# Fitting a helical minibinder to a retroviral-like aspartic protease

How can a helix grip a surface made mostly of loops? This site on a retroviral-like aspartic protease mixes prolines, aromatic rings and aliphatic side chains with charged groups and exposed backbone. A binder has to cover the greasy parts without burying polar atoms unpaired.

Target sequence: MVRVEKRIKAHKDGRILEATALFDTEKRRSYFSKEFAEKIGYEPYKEPKEVPLAVKGEYGKLIGDTTVYIEVEGYILPEREAIGVIEGLRVDAIIGLNMMESYGIYIENDEIKFRHIPPTSMII

Starting binder, 87 residues: GISKEDEDIIMKIVLKAIKEAMEEIKKSDKSMIKFISQLYFSKMDAAIYKYLDKLDISEKEKNKVAERFGKQFVKRLKKKIKKYLNQ

Computed backbone of the complex, before any changes:
Amino acid sequence: MVRVEKRIKAHKDGRILEATALFDTEKRRSYFSKEFAEKIGYEPYKEPKEVPLAVKGEYGKLIGDTTVYIEVEGYILPEREAIGVIEGLRVDAIIGLNMMESYGIYIENDEIKFRHIPPTSMII
Amino acid sequence: GISKEDEDIIMKIVLKAIKEAMEEIKKSDKSMIKFISQLYFSKMDAAIYKYLDKLDISEKEKNKVAERFGKQFVKRLKKKIKKYLNQ
């Protein structure tokens, strides 16, 4: 399948919020729902814009952005991500191809896989 | 295996990540230490793989090298954090 739902964590300013994320290879970019973004904090745009969400024809209303670190399966992805905020999403987050390719994330047998298995813990 | 030159370059990546992690830890609340440590491990690991991908070696060898240097990061960072917290 080209998509799978998984729990993730978003880290912003020392805050950690859990989200249900749809990992979806048919989406170019990654997004938060308005509702989730309100909880983590986002910068609204003065002028919302229509943007394509998929390779084929689906559009969404982009209303702002936020910058977070994303944690997947205990692994904090190493770069700060600018995530667009879309009205009307049915999940908290979409993790699209941009992030999946950047971090070597792929879907196999309805599971999230990494190019190499990230360390599951670092105890300090 | 990898060359001594390659090992030296990778060790510089590890040491840079430790330095940057400690800089961030020192200006952050103590509750952030775990997050910062994990973040900079991830940054170090990504940088090591970016370097290793330039070398003509197998994925198995890349993983073995990355694991070895990942242990160096953890050992050295734990020591520096312990010293910092004992001040």
């Amino acid at each position: 399948m080209v998509r799978v739902e998984k729990r993730i964590k978003a880290h912003k300013d020392g805050r950690i919020l859990e989200a249900t994320a749809l990992f979806d290879t048919e989406k170019r970019r990654s997004y938060f729902s308005k509702e989730f973004a309100e909880k983590i904090g986002y910068e609204p745009y003065k002028e919302p814009k229509e943007v394509p969400l998929a390779v084929k024809g689906e559009y969404g209303k982009l209303i702002g952005d936020t910058t977070v670190y994303i944690e997947v399966e205990g692994y904090i992805l190493p770069e700060r991500e600018a995530i667009g905020v879309i009205e009307g999403l049915r999940v908290d987050a979409i993790i699209g191809l941009n992030m999946m390719e950047s971090y070597g994330i792929y879907i196999e047998n309805d599971e999230i896989k990494f190019r190499h298995i990230p360390p599951t813990s670092m105890i300090i | 295996g990898i060359s001594k030159e390659d090992e030296d370059i990778i060790m510089k990546i590890v040491l840079k990540a430790i330095k940057e992690a400690m800089e961030e830890i020192k200006k952050s609340d103590k509750s952030m230490i775990k997050f910062i440590s994990q973040l900079y491990f991830s940054k170090m690991d990504a940088a090591i793989y970016k370097y290793l991908d330039k070398l003509d070696i197998s994925e198995k060898e890349k993983n073995k090298v990355a694991e070895r240097f990942g242990k160096q990061f953890v050992k050295r960072l734990k020591k520096k954090i312990k010293k910092y917290l004992n001040q």

Nothing here comes from an experiment: all structures and effects on binding are computed. Each step makes one swap in the template, meaning the best design so far.

## Step 1: L39M

Is L39M a gain-of-affinity swap?

Result: No, it sharply reduces predicted affinity. Leu39, on the binder's second helix, rests against the target's Tyr69 and Pro78. With methionine, no reliable bound arrangement emerges. Both side chains are hydrophobic, so leucine's branched shape may be what matters.

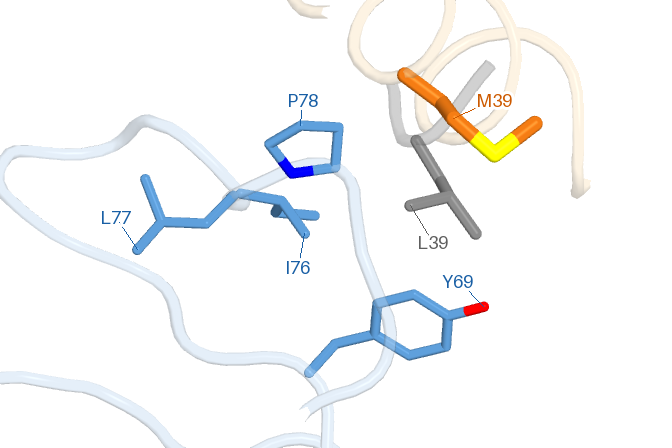
L39M beside target Tyr69, Ile76 and Pro78, with the old side chain gray, the new one orange and target residues blue. Throughout, dashed lines are the polar contacts of just the one model drawn; the discussion ignores those that don't recur across predictions.

## Step 2: F41L

Would you keep the F41L variant or drop it?

Result: Keep it; predicted binding improves. Phe41, on helix 2, contacts target Pro119 and Met122. Leucine instead meets target Pro118 and Ile123, and binder Asp45 also reaches that proline. The smaller side chain may let the helix settle differently against this loop. F41L enters the template.

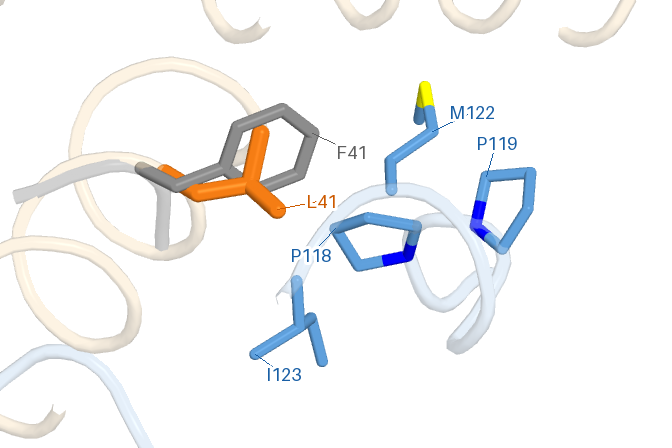
F41L with target Pro118, Pro119, Met122 and Ile123.

## Step 3: S42V

How does binding shift, if at all, with S42V?

Result: It is predicted to shift steeply downward. Ser42, on helix 2, sits against target Tyr75 and Pro78 and hydrogen-bonds to the backbone of target Ile76. The valine variant cannot be placed with confidence. Valine has no hydroxyl and adds bulk, either of which could spoil a close approach to the backbone.

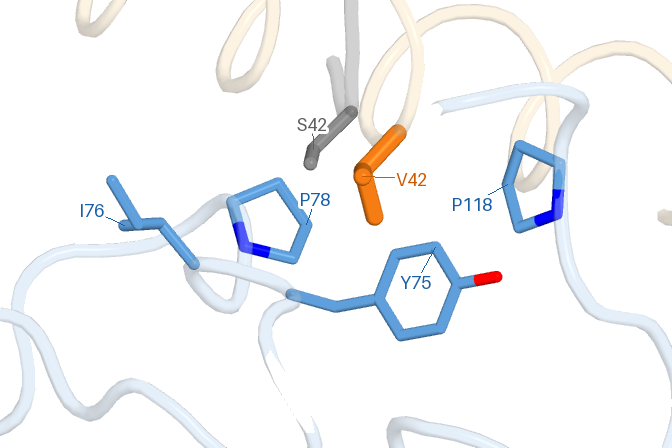
S42V with target Tyr75, Ile76, Pro78 and Pro118.

## Step 4: V74E

What verdict would you give V74E for binding the target?

Result: Neutral; modelled binding is about flat. On helix 3, glutamate keeps valine's contact with target Met122 and adds a hydrogen bond to the backbone of target Ile123. Binder Ser37, Phe73 and Ile81 gain contacts, while Leu41 and Lys71 lose some. These changes may cancel out, and the template keeps Val74.

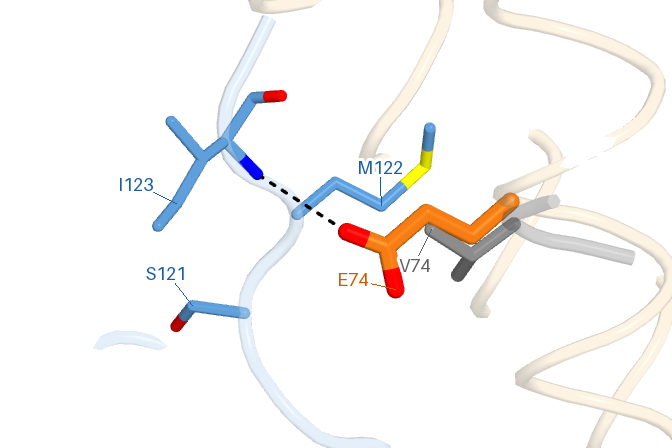
V74E with target Ser121, Met122 and Ile123.

## Step 5: Y49N

Does Y49N reduce the binder's affinity for the target?

Result: No, computed affinity increases. Tyr49, on helix 2, lies against target Arg115 and His116, whereas asparagine touches only the histidine. Binder Asp53 trades its salt bridge with that arginine for a hydrogen bond to the histidine, and binder Asn63 reaches target Ile117. Binder Leu41 and Asp45 leave target Pro118, the aspartate moving to neighbouring Pro119. Removing the large ring may allow a better overall fit. Y49N joins F41L in the template.

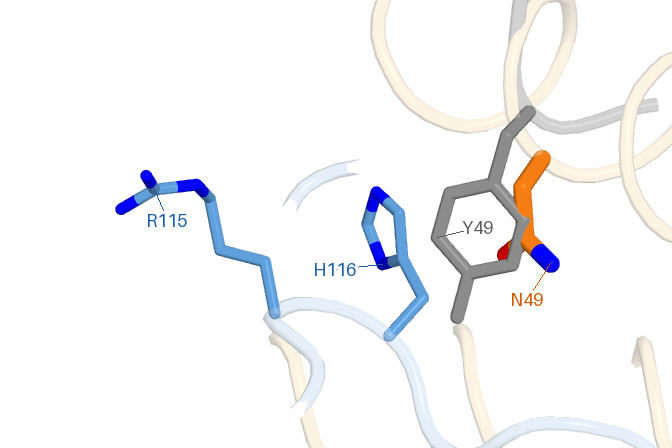
Y49N with target Arg115 and His116.

## Step 6: D45S

Is D45S a gain-of-affinity swap?

Result: No, it reduces predicted affinity. At this helix 2 position, aspartate and serine both touch target Pro119, so the contacts do not explain the loss. Serine may be too short to replace aspartate's polar group.

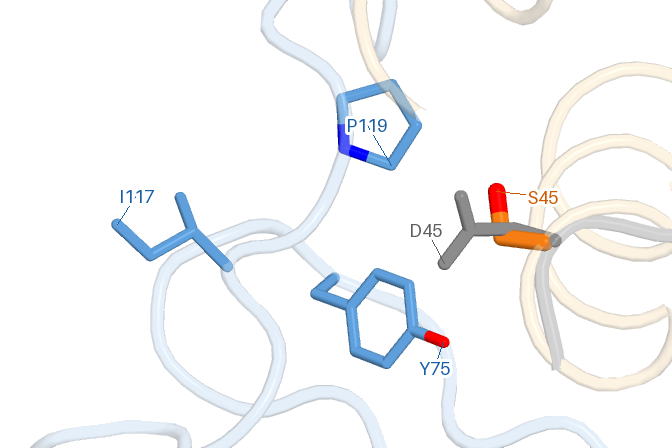
D45S with target Tyr75, Ile117 and Pro119.

## Step 7: D45L

Would you keep the D45L variant or drop it?

Result: Drop it; modelled binding suffers. Leucine gives up aspartate's contact with target Pro119 and only grazes Ile117 and Met122. Binder Leu41, Asp53 and Asn63 also lose their respective interactions with target Pro119, His116 and Ile117. A nonpolar side chain here seems to unsettle the fit along the loop.

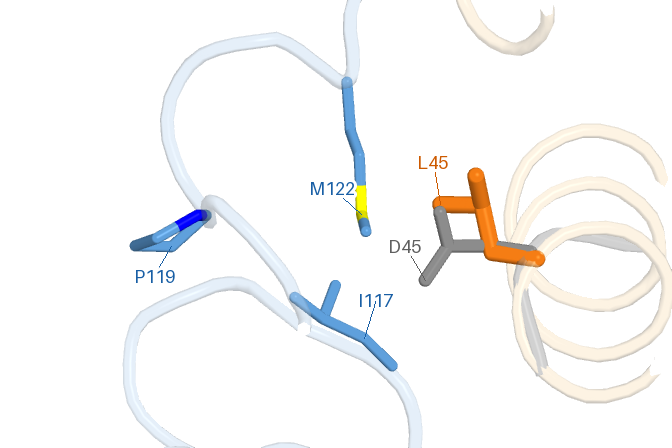
D45L with target Ile117, Pro119 and Met122.

## Step 8: N63L

Which way, if either, does binding shift with N63L?

Result: It shifts downward in the prediction. Asn63, on helix 3, touches target Ile117. Leucine might seem a natural partner for isoleucine, yet it makes no lasting contact, and the hydrogen bond from binder Asp53 to target His116 disappears. Matching hydrophobicity presumably helps only when the geometry also fits.

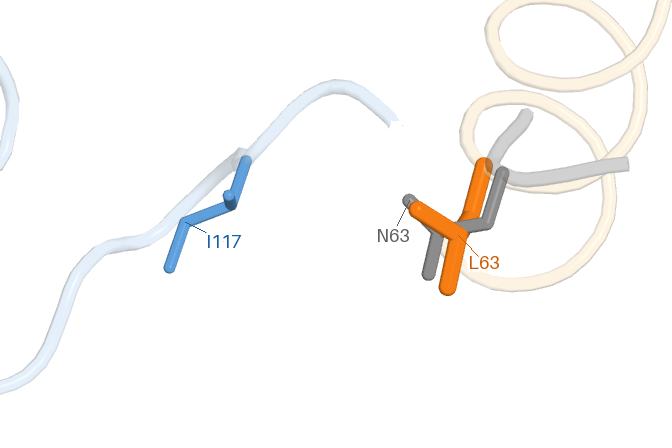
N63L with target Ile117.

## Step 9: L41R

What verdict does L41R earn?

Result: Unfavourable; predicted binding goes far down. Arginine touches target Pro119 just as leucine does, so the contacts alone give no reason. One plausible cost is drawing a charged group out of water toward a largely nonpolar patch.

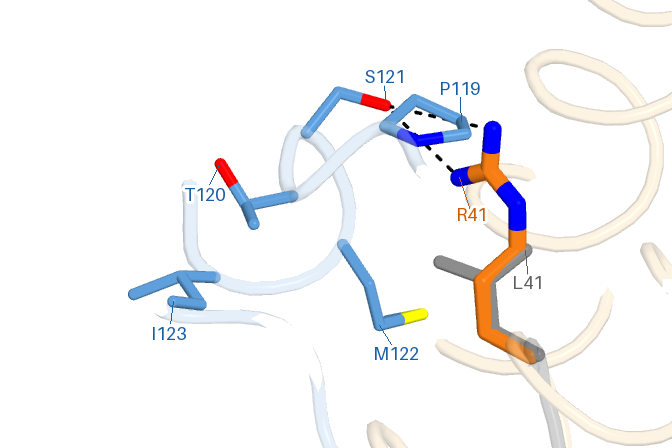
L41R with the target stretch from Pro119 to Ile123.

## Step 10: L39M

Does L39M reduce affinity in the template carrying F41L and Y49N?

Result: Yes, computed affinity falls heavily. Binder Leu39 still rests on target Tyr69 and Pro78, and methionine again leaves the binder's placement uncertain. The gains elsewhere on helix 2 apparently cannot make up for disturbing this spot.

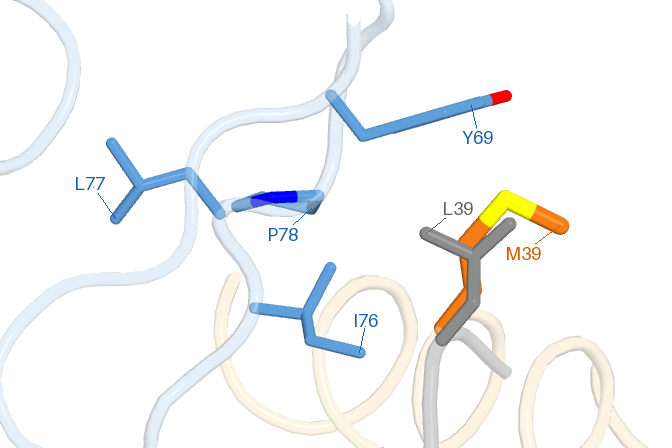
L39M with target Tyr69, Ile76, Leu77 and Pro78.

## Step 11: D45H

Is D45H a gain-of-affinity swap?

Result: No, predicted affinity is essentially unchanged. Histidine keeps the contact with target Pro119, adds His116 and Pro118, and hydrogen-bonds to target Tyr75 and the Ile117 backbone. The cost of stripping water from these polar groups may offset the new interactions. Asp45 stays in the template.

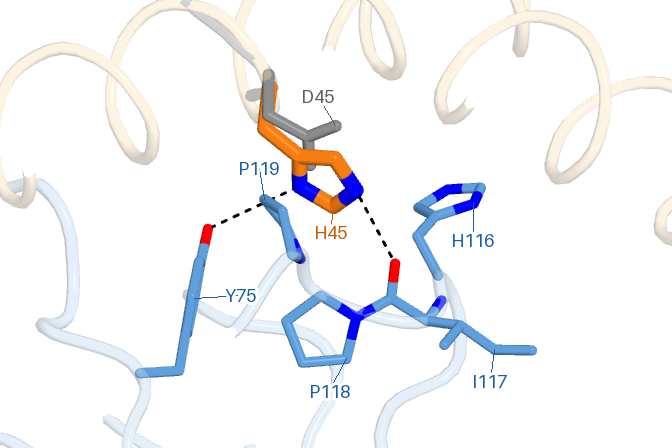
D45H with target Tyr75 and His116 through Pro119.

## Step 12: E59R

Would you keep the E59R variant or drop it?

Result: Drop it; binding is expected to suffer. Glu59, on helix 3, only brushes target Arg115 and His116 in this template. Arginine gains a hydrogen bond to the histidine, but placing positive charge near the target's own arginine may cost more than that bond returns.

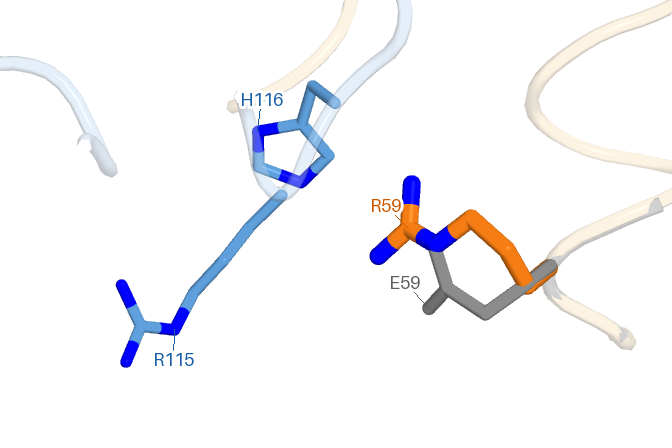
E59R with target Arg115 and His116.

## Step 13: L41I

How does binding shift, if at all, with L41I?

Result: Modelled binding shifts downward. Isoleucine still touches target Pro119, and binder Asn49 gains a hydrogen bond to target His116. However, binder Asp53 loses its bond to that histidine, and binder Ser42 and Asn63 part from target Tyr75 and Ile117, respectively. Branching closer to the backbone may alter how the helix sits.

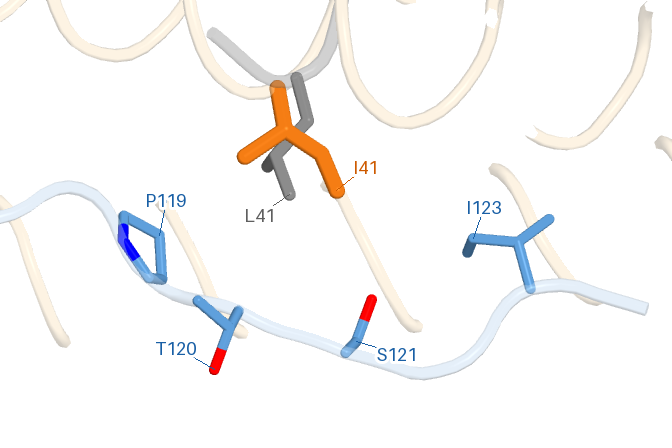
L41I with target Pro119, Thr120, Ser121 and Ile123.

## Step 14: Q38Y

What verdict would you give Q38Y?

Result: Favourable; predicted binding goes up. Gln38, on helix 2, contacts target Ile123. Tyrosine keeps that contact, extends to target Ile124 and hydrogen-bonds to its backbone. A ring tipped with a hydroxyl seems well suited to greasy side chains beside accessible backbone. Q38Y enters the template.

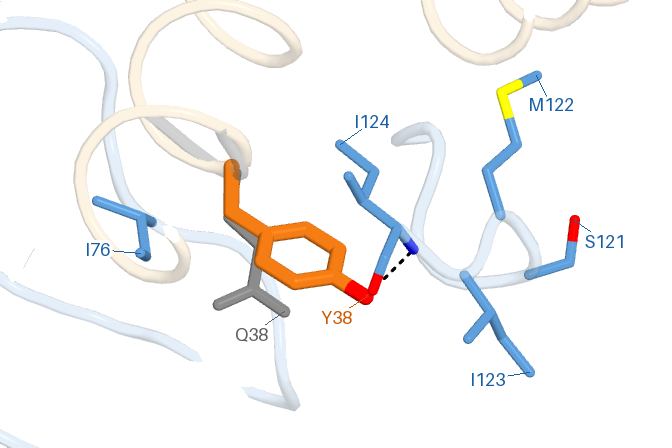
Q38Y with target Ile76 and Ser121 through Ile124.

## Step 15: D45F

Does D45F reduce the binder's affinity for the target?

Result: Yes, computed affinity drops greatly. Phenylalanine meets target Met122 in place of aspartate's partner, Pro119. Taken with serine, leucine and histidine, this suggests that the position prefers a polar side chain with some reach.

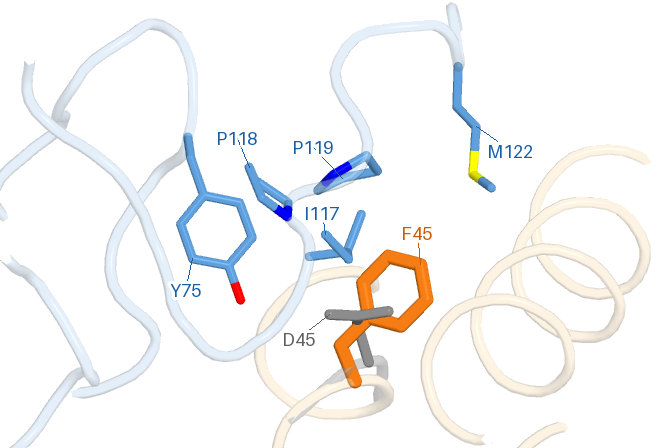
D45F with target Tyr75, Ile117, Pro118, Pro119 and Met122.

## Step 16: L39I

Is L39I a gain-of-affinity swap?

Result: No, it severely reduces predicted affinity. Leucine lies against target Tyr69 and Pro78, while its isomer yields no dependable complex. Since methionine also fares badly, the requirement appears to be shape as well as hydrophobicity.

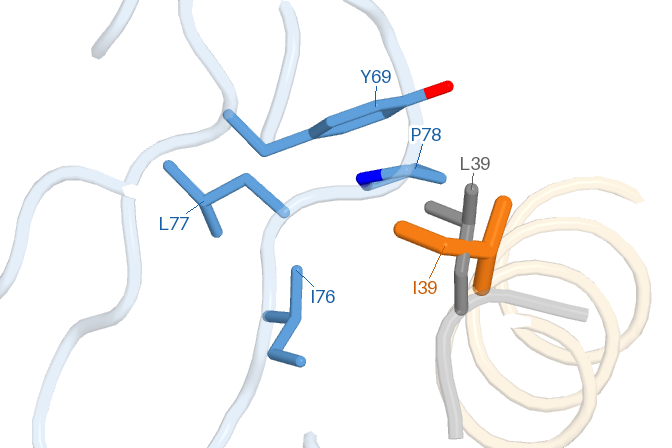
L39I with target Tyr69, Ile76, Leu77 and Pro78.

## The final design: Q38Y, F41L and Y49N

The best design carries these three swaps, all on helix 2. Its interface is modelled with confidence, and it is predicted to bind far better than the starting design.

Final sequence: GISKEDEDIIMKIVLKAIKEAMEEIKKSDKSMIKFISYLYLSKMDAAINKYLDKLDISEKEKNKVAERFGKQFVKRLKKKIKKYLNQ

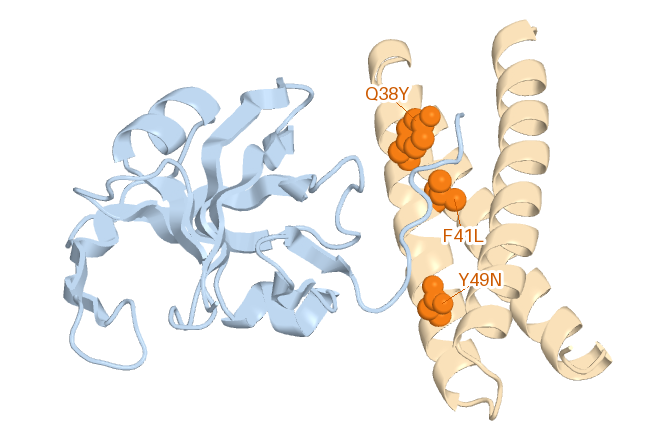
The whole final complex, with the target pale blue, the binder pale orange and the Q38Y, F41L and Y49N side chains as orange spheres.

## What this target wants from a binder

Helix 2 carries most of the modelled interface. The predictions favour leucine at binder position 39, against target Tyr69 and Pro78, and a small hydrogen-bonding serine at 42, against the target's Ile76 backbone. Binder Met32 and Phe35 add packing, and Lys43 forms a salt bridge with target Glu79, though these three positions are not varied.

Toward the target's C-terminus, the predictions favour tyrosine at binder position 38 and leucine at 41, which in the final complex touches target Pro119, Met122 and Ile124. Facing target His116 through Pro119, they favour polar binder residues: aspartate or histidine at 45, and asparagine at 49 and 63. Binder position 74 accepts valine or glutamate.

The predictions disfavour methionine or isoleucine at binder position 39, isoleucine at 41, valine at 42, arginine at 41 or 59, leucine at 63, and serine or hydrophobic side chains at 45. They reward the fit of the whole interface, which neither a similar side chain nor an extra contact guarantees.